Side-chain substitutions in a nanobody directed at an HxlR family regulator

The starting design was a nanobody (VHH) of 119 residues that could not be placed with confidence on its target, an HxlR family transcriptional regulator from Arthrobacter sp. JUb115. All complexes were modelled, and the binding outcomes were predicted from them rather than measured.

Target sequence: MDEQPPWNVMVASCPSRTSLARIANKWTAMTVIALSKGRLRFGEIRKAVDGITGKVLADTLRDLERDGIVSRTAYDQMPPRVEYELTDLGQTLRQPLEALGQWAETHFTEVETARASYDEKLAAADIAVR

Starting nanobody: QVKLQESGGGLVQPGESLTLSCAVSVRDPDISSMGWYRQAPGKQREMVASIFFFGVKIYLDSVKGRFTVSRDNTKNTVKLQMNSLKPEDTAIYYCNAELRGGGGYIDYWGQGTQVTVSS

Folding the sequences together gives this model.
């Protein structure tokens, strides 16, 4: 019969926890989604991922390349052209990251209402302590 | 069956605006992205705008700032607001939807709607 994978994210010493932490990042998620339709240049990714800085995007792409999720191709031409694309491994991340994004979009108002209620309680408690 | 129906094309003058709309008809849809492609005579079909679940939007450089893509997940519709239209925007515009299924993603296409910007 099939055996369980040797890795378990619920085990504190398991290296798979590090991979989970790296991909559970909004910039990583948005970058992976931006590359879903094909290869893009750095500037095109930056435009697609609203609010990301050049430094954060460069770091994100480097980490994703190091993890085998993104591949970088430099074309020998003038001026040099560099493109990024998802690897086959990177394509497997689309579904889980899309699921998280859908949850966030679906529940945005509920979360913001809860945060506002929490902040009101803190403000009222501060006044009462006076 | 997955069906895509475009509407909103037509003939306009330079500088005018159009709104394209597309509805995706499918039982229990699991849509990853929706968008618009265009094809001018003698040219290959090119992506104009795509919108994903995180609100990630990708635009062709020549339309950025003039076109805005949006989607309504409750009605499975995608819209393209096209402002400041130019003669070079003349093309057949195709709705695209990418659905999750069968362990992967499948692209579906509409029949196209003509947009003509007079010179």
């Amino acid at each position: 019969m099939d055996e369980q994978p040797p890795w378990n994210v619920m085990v504190a010493s398991c290296p798979s926890r590090t991979s989970l932490a790296r991909i559970a990042n909004k910039w990583t998620a948005m970058t992976v989604i931006a590359l879903s339709k094909g290869r893009l240049r750095f500037g095109e990714i930056r435009k697609a991922v609203d609010g990301i800085t050049g430094k954060v995007l460069a770091d994100t792409l480097r980490d994703l390349e190091r993890d085998g999720i993104v591949s970088r191709t430099a074309y020998d031409q003038m001026p040099p052209r560099v493109e990024y694309e998802l690897t086959d491994l990177g394509q497997t991340l689309r579904q889980p990251l899309e699921a998280l994004g859908q949850w966030a979009e679906t529940h945005f108002t509920e979360v913001e209402t809860a945060r506002a209620s929490y902040d009101e309680k803190l403000a009222a408690a501060d006044i009462a302590v006076r | 069956q997955v069906k895509l129906q475009e509407s909103g094309g037509g003939l306009v003058q330079p500088g005018e605006s159009l709104t394209l709309s597309c509805a995706v008809s499918v039982r229990d849809p699991d849509i990853s992205s929706m968008g618009w492609y265009r094809q001018a005579p003698g040219k290959q079909r090119e992506m104009v705008a795509s919108i994903f679940f995180f609100g990630v939007k990708i635009y062709l450089d020549s339309v950025k700032g003039r076109f805005t893509v949006s989607r309504d997940n409750t009605k499975n519709t995608v819209k393209l607001q096209m402002n400041s239209l130019k003669p070079e925007d003349t093309a057949i515009y195709y709705c695209n939807a990418e659905l999750r299924g069968g362990g992967g993603y499948i692209d579906y296409w509409g029949q196209g709607t003509q947009v003509t910007v007079s010179s």

Residues were numbered sequentially along each chain, without an antibody numbering scheme. Each round altered the best design so far, termed the reference, and was judged against it.

Round 1 changed phenylalanine 52 to leucine in the binder's second complementarity-determining region (CDR2). Predicted binding rose sharply, and the variant became the reference. The nanobody now adopted a defined position, with Leu52 against target Ile33, Ala34 and Lys37. A smaller hydrophobic side chain probably fitted this helix end better than an aromatic ring.

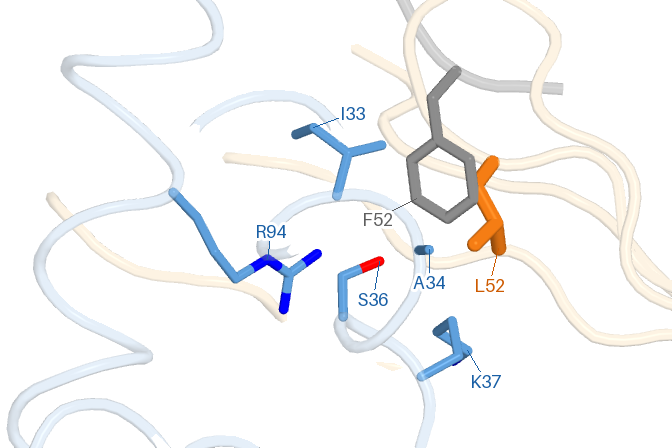
Phenylalanine 52 to leucine beside target Ile33, Ala34 and Lys37, with the old side chain gray, the new one orange and target residues blue. In every panel, a dashed line is a polar contact in that particular model; some don't hold up in repeat predictions, and the text doesn't count them.

Round 2 changed valine 56 to isoleucine in CDR2, with glycine 101 to leucine and glycine 102 to arginine in CDR3. The predicted effect was favorable, and all three were carried forward. Binder Val56 had touched only target Ala48, whereas Ile56 also reached Ile33 and Ala34. Neither CDR3 position made steady contact before or after, so fuller hydrophobic packing at 56 was a plausible, though not isolated, cause.

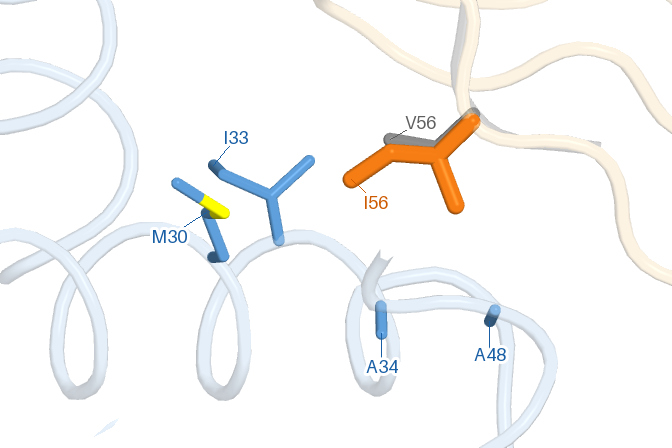
Valine 56 to isoleucine among target Met30, Ile33, Ala34 and Ala48.

Round 3 changed phenylalanine 53 to tryptophan, phenylalanine 54 to asparagine and arginine 100 to tyrosine. The modelled interface was far worse than that of the reference, and no reliable pose remained. Binder Phe53 had rested on target Glu98 and Gln102, and Phe54 on Ile33, Glu98, Gly101 and Glu105. Binder Arg100 had formed a salt bridge with target Glu98 and a hydrogen bond to Gln102. Added bulk, lost packing or lost charge could each have contributed.

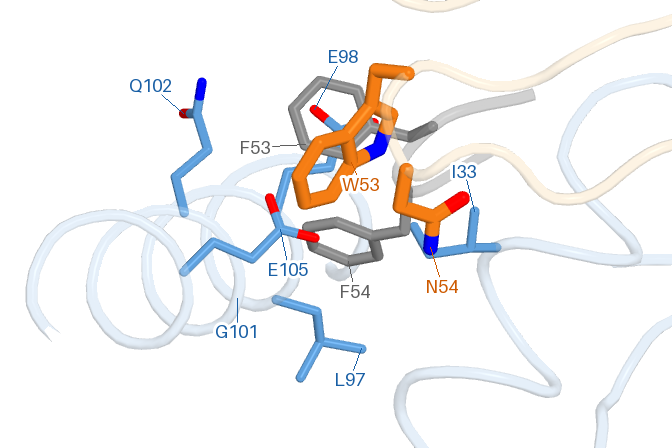
Phenylalanine 53 to tryptophan and phenylalanine 54 to asparagine, overlaid on the reference pose near target Ile33, Glu98 and Gln102.

Round 4 combined leucine 52 to arginine, glycine 104 to arginine, tyrosine 105 to aspartate and aspartate 107 to glutamate. In the model, binding fell steeply, and the placement became uncertain. Binder Tyr105 had lain along target Arg94, Gln95 and Glu98, Gly104 had grazed Gln95, and Asp107 had paired with Lys37. Repulsion was one possible cause, since the old pose would put Arg52 near target Lys37 and Asp105 near target Glu98.

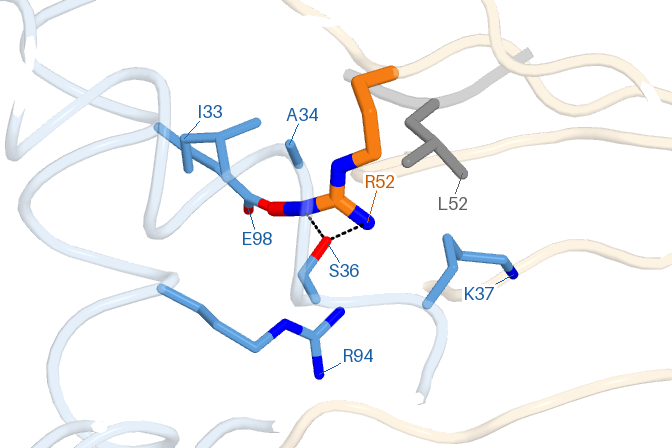
Leucine 52 to arginine near target Ile33, Lys37 and Arg94.

Round 5 changed isoleucine 56 to leucine, isoleucine 58 to glutamate and aspartate 107 to histidine. The computed effect was strongly detrimental, leaving no dependable pose. The substitutions reshaped the side chain facing target Ala48, put a charge where Ile58 had covered target Leu40, and removed an acidic partner of target Lys37. Their effects could not be separated.

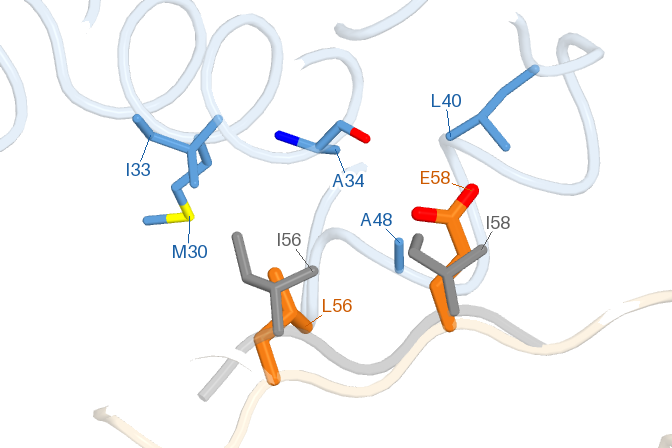
Isoleucine 56 to leucine and isoleucine 58 to glutamate, overlaid on the reference pose near target Ile33, Leu40 and Ala48.

Round 6 introduced serine 33 to asparagine in CDR1, leucine 52 to proline, phenylalanine 54 to tyrosine and glycine 104 to serine. The predicted interface was much poorer, with no settled position. Binder Ser33 and Gly104 had only brushed the target, so suspicion fell on the two positions against target Ile33. Proline may have distorted CDR2, and the tyrosine hydroxyl may have lacked room.

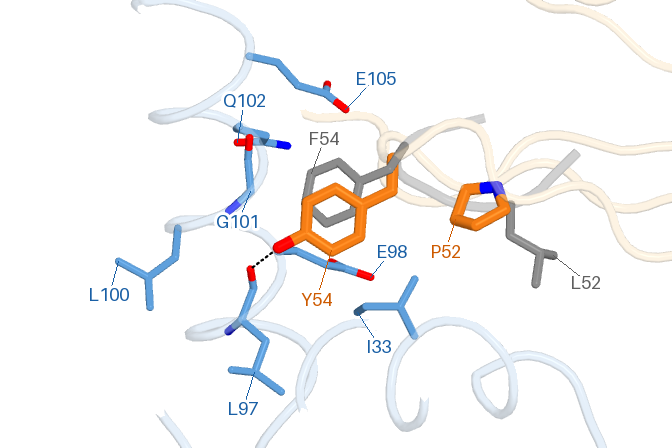
Phenylalanine 54 to tyrosine and leucine 52 to proline near target Ile33, Glu98 and Gly101.

Round 7 changed aspartate 30 to proline, phenylalanine 53 to threonine and isoleucine 56 back to valine. Modelled binding declined, although a pose persisted. Binder position 30 made no steady contact in either form, and Thr53 touched target Ile33 and Glu98 but left Gln102. Val56 kept only target Ala48, consistent with isoleucine filling that site better. Elsewhere, binder Leu52 lost target Ile33, Ser32 lost its hydrogen bond to target Arg94, and Arg100 lost its salt bridge while gaining contact with target Gln95.

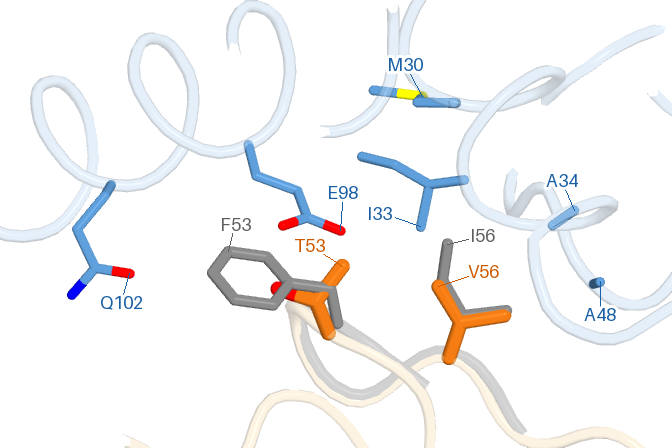
Isoleucine 56 to valine and phenylalanine 53 to threonine near target Ile33, Ala48 and Glu98.

Round 8 combined serine 33 to glutamine, phenylalanine 53 to tyrosine, arginine 100 to lysine and aspartate 107 to glutamate. The expected effect on binding was severely unfavorable, and the nanobody could not be placed reliably. Charges were preserved, suggesting that side-chain length and shape mattered around target Lys37, Glu98 or Gln102.

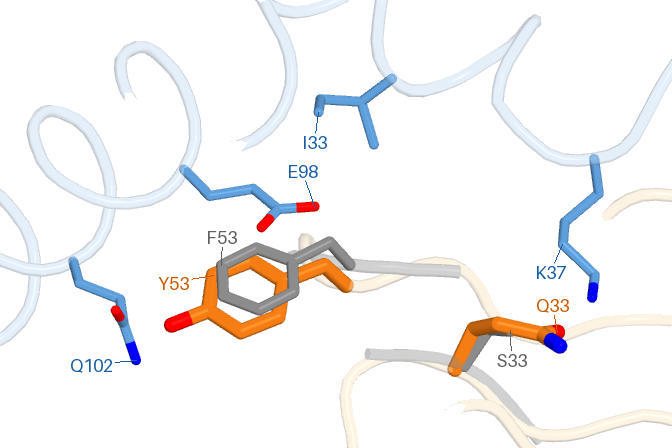
Phenylalanine 53 to tyrosine and serine 33 to glutamine, overlaid on the reference pose near target Lys37, Glu98 and Gln102.

Round 9 changed leucine 52 to glutamine, phenylalanine 53 to histidine, isoleucine 58 to arginine and arginine 100 to tyrosine. The computed interface was far worse, despite new hydrogen bonds. These joined Gln52 to target Ser36 and the Ile33 backbone, and Arg58 to the target's Lys37 backbone. However, His53 lost target Gln102, and Tyr100 leaned on target Gln95 without arginine's polar contacts. Binder Ile56 also left target Ala48, and framework Asp61 lost a salt bridge to target Arg41. The new bonds apparently did not repay these losses.

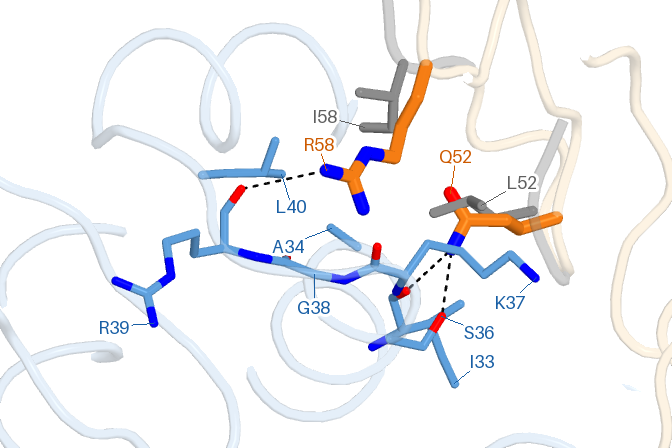
Isoleucine 58 to arginine and leucine 52 to glutamine near target Ile33, Ser36, Lys37 and Leu40.

Round 10 introduced serine 33 to arginine, leucine 52 to tyrosine, arginine 100 to phenylalanine and aspartate 107 to leucine. Predicted binding dropped far below the reference, and no convincing pose emerged. Hydrophobic residues could not sustain the salt bridges to target Glu98 and Lys37, while Arg33 and Tyr52 may have crowded that lysine.

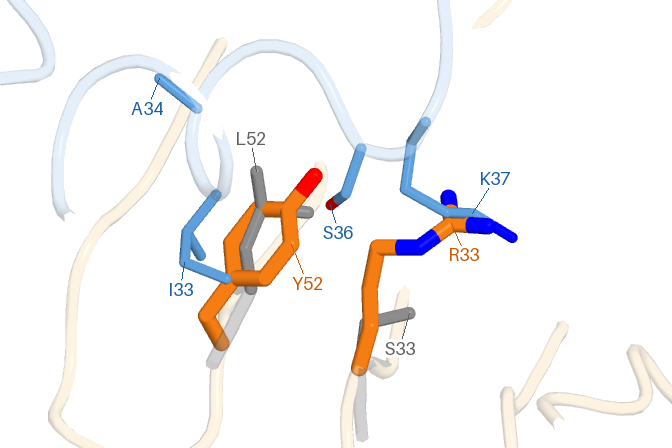
Leucine 52 to tyrosine and serine 33 to arginine, overlaid on the reference pose near target Ile33, Ala34 and Lys37.

Round 11 changed only leucine 52 to tyrosine. The modelled effect was strongly detrimental, and this substitution alone abolished the defined pose. Together with the starting phenylalanine, it suggested that the site at target Ile33, Ala34 and Lys37 accommodated large aromatic rings poorly.

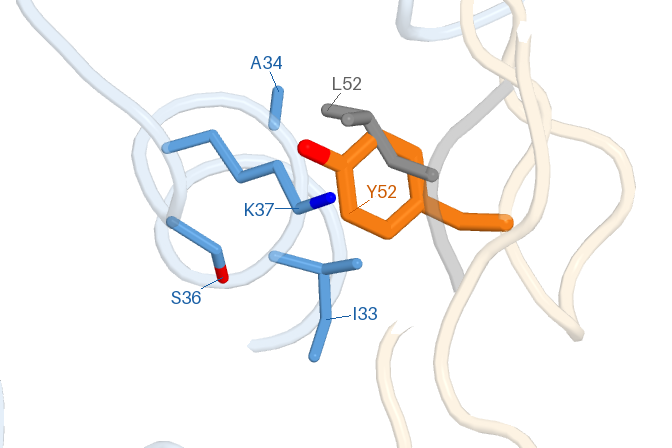
Leucine 52 to tyrosine beside target Ile33, Ala34, Ser36 and Lys37.

Round 12 changed the binder's serine 32 to tryptophan, glutamate 98 to alanine, arginine 100 to glutamine and aspartate 107 to tyrosine. The predicted interface was much worse, and its geometry was unresolved. Binder Glu98 had formed salt bridges with target Lys37 and Arg94, and Ser32 had hydrogen-bonded to that arginine. Neutralizing these CDR3 residues probably removed much of the charge complementarity, although the bulky tryptophan could also have interfered.

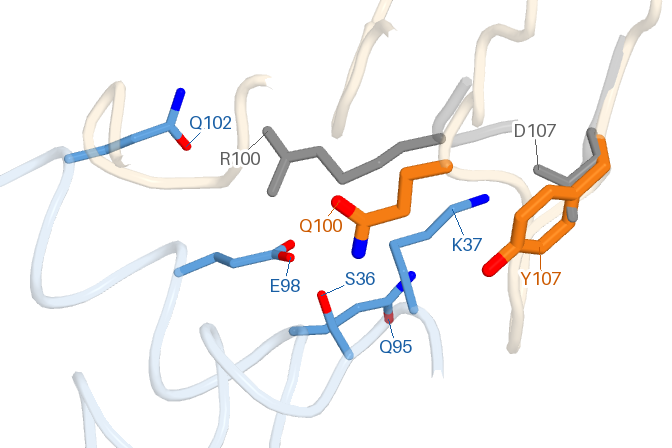
Arginine 100 to glutamine and aspartate 107 to tyrosine, overlaid on the reference pose near target Lys37, Glu98 and Gln102.

Round 13 combined the binder substitutions leucine 52 to histidine, phenylalanine 53 to lysine, isoleucine 56 to leucine and glutamate 98 to glutamine. Computed binding fell sharply, with no trustworthy placement. Both aliphatic contacts with target Ile33 were altered, and an acid facing target Lys37 and Arg94 was lost, so packing and charge pairing may have suffered together.

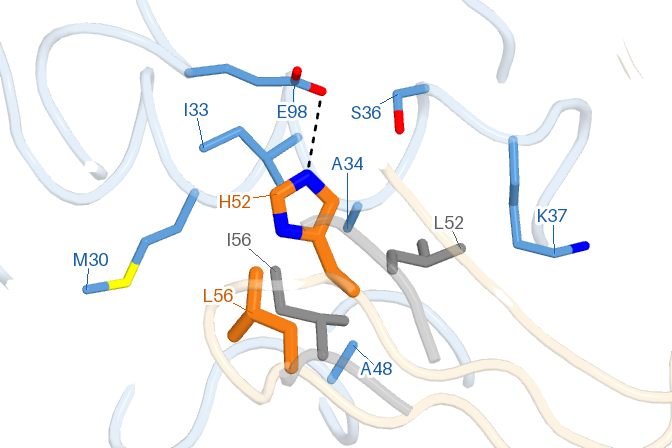
Isoleucine 56 to leucine and leucine 52 to histidine near target Ile33, Ala34, Lys37 and Ala48.

Round 14 changed only isoleucine 56 to phenylalanine. The predicted effect was highly unfavorable, and the pose became uncertain. The space among target Ile33, Ala34 and Ala48 seemed too confined for a rigid ring.

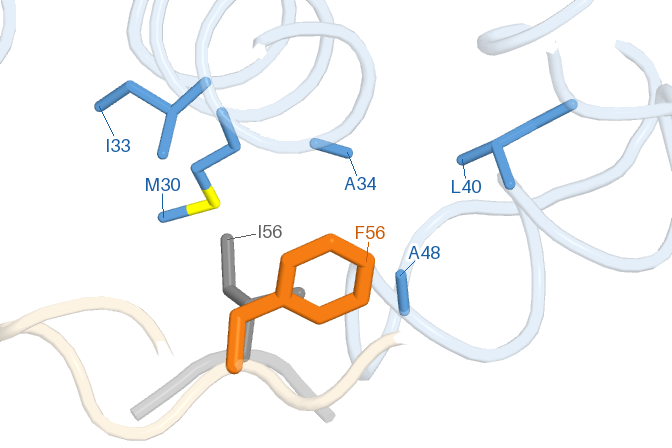
Isoleucine 56 to phenylalanine among target Met30, Ile33, Ala34 and Ala48.

Round 15 changed aspartate 30 to proline, phenylalanine 53 to threonine, isoleucine 58 to leucine and tyrosine 105 to histidine. The modelled interface was better than that of the reference, and all four were retained. Pro30 grazed target Gln102, Thr53 met target Glu98 and Gly101, and Leu58 lay against target Lys37 instead of Leu40. His105 kept tyrosine's packing and its hydrogen bond to target Glu98, but not the bond to the Gln95 backbone.

Nearby, binder Ser32 switched its hydrogen bond from target Arg94 to Glu98, and Phe54 gained target Ala29 while leaving Glu98. Target Lys37 gained a hydrogen bond from binder Ser33 and lost one from Asn96. Pro30 and Thr53 had also appeared in round 7, so the difference lay in keeping Ile56, adding Leu58 and His105, or some combination.

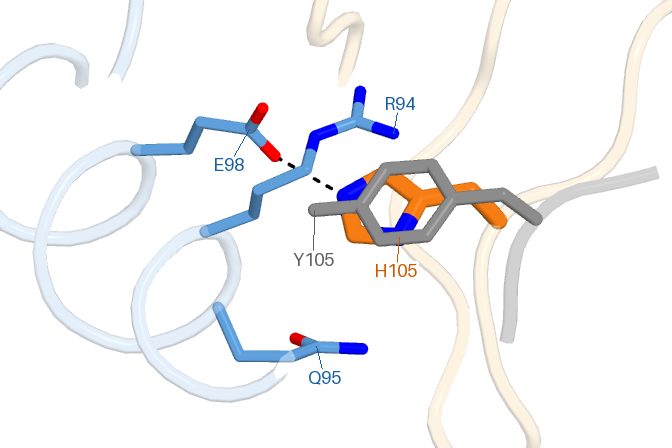
Tyrosine 105 to histidine beside target Arg94, Gln95 and Glu98.

The round 15 design was the best overall. It was predicted to bind far better than the start, with moderate confidence in its interface, and carried Pro30, Leu52, Thr53, Ile56, Leu58, Leu101, Arg102 and His105.

Final nanobody: QVKLQESGGGLVQPGESLTLSCAVSVRDPPISSMGWYRQAPGKQREMVASILTFGIKLYLDSVKGRFTVSRDNTKNTVKLQMNSLKPEDTAIYYCNAELRLRGGHIDYWGQGTQVTVSS

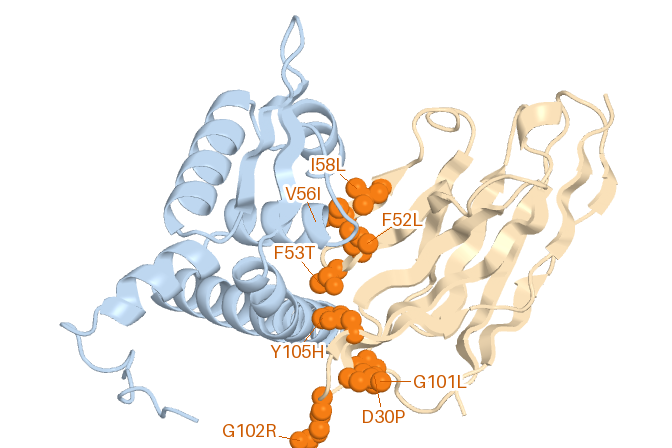
The final complex, with the target pale blue, the binder pale orange and side chains differing from the start as orange spheres.

Overall, the predictions favored a hydrophobic CDR2 fitted around target Ile33. The firmest evidence supported medium-sized aliphatic side chains, leucine at binder position 52 and isoleucine at 56. Beside them, Phe54 covered target Ala29, Met30, Ile33 and Gly101, while position 53 tolerated threonine and 58 tolerated leucine. The favored polar arrangement, inferred from contacts and combined substitutions, comprised small hydrogen-bonding serines at binder 32 and 33, an acid at binder 98 facing target Lys37 and Arg94, and arginine at 100 with a hydrogen-bonding ring at 105 along the helix bearing target Glu98. The predictions disfavored large aromatics at 52 and 56 and, less conclusively, polar replacements for Leu52, Phe54 or the aliphatic residue at 58, and removal of the complementary charges in CDR3.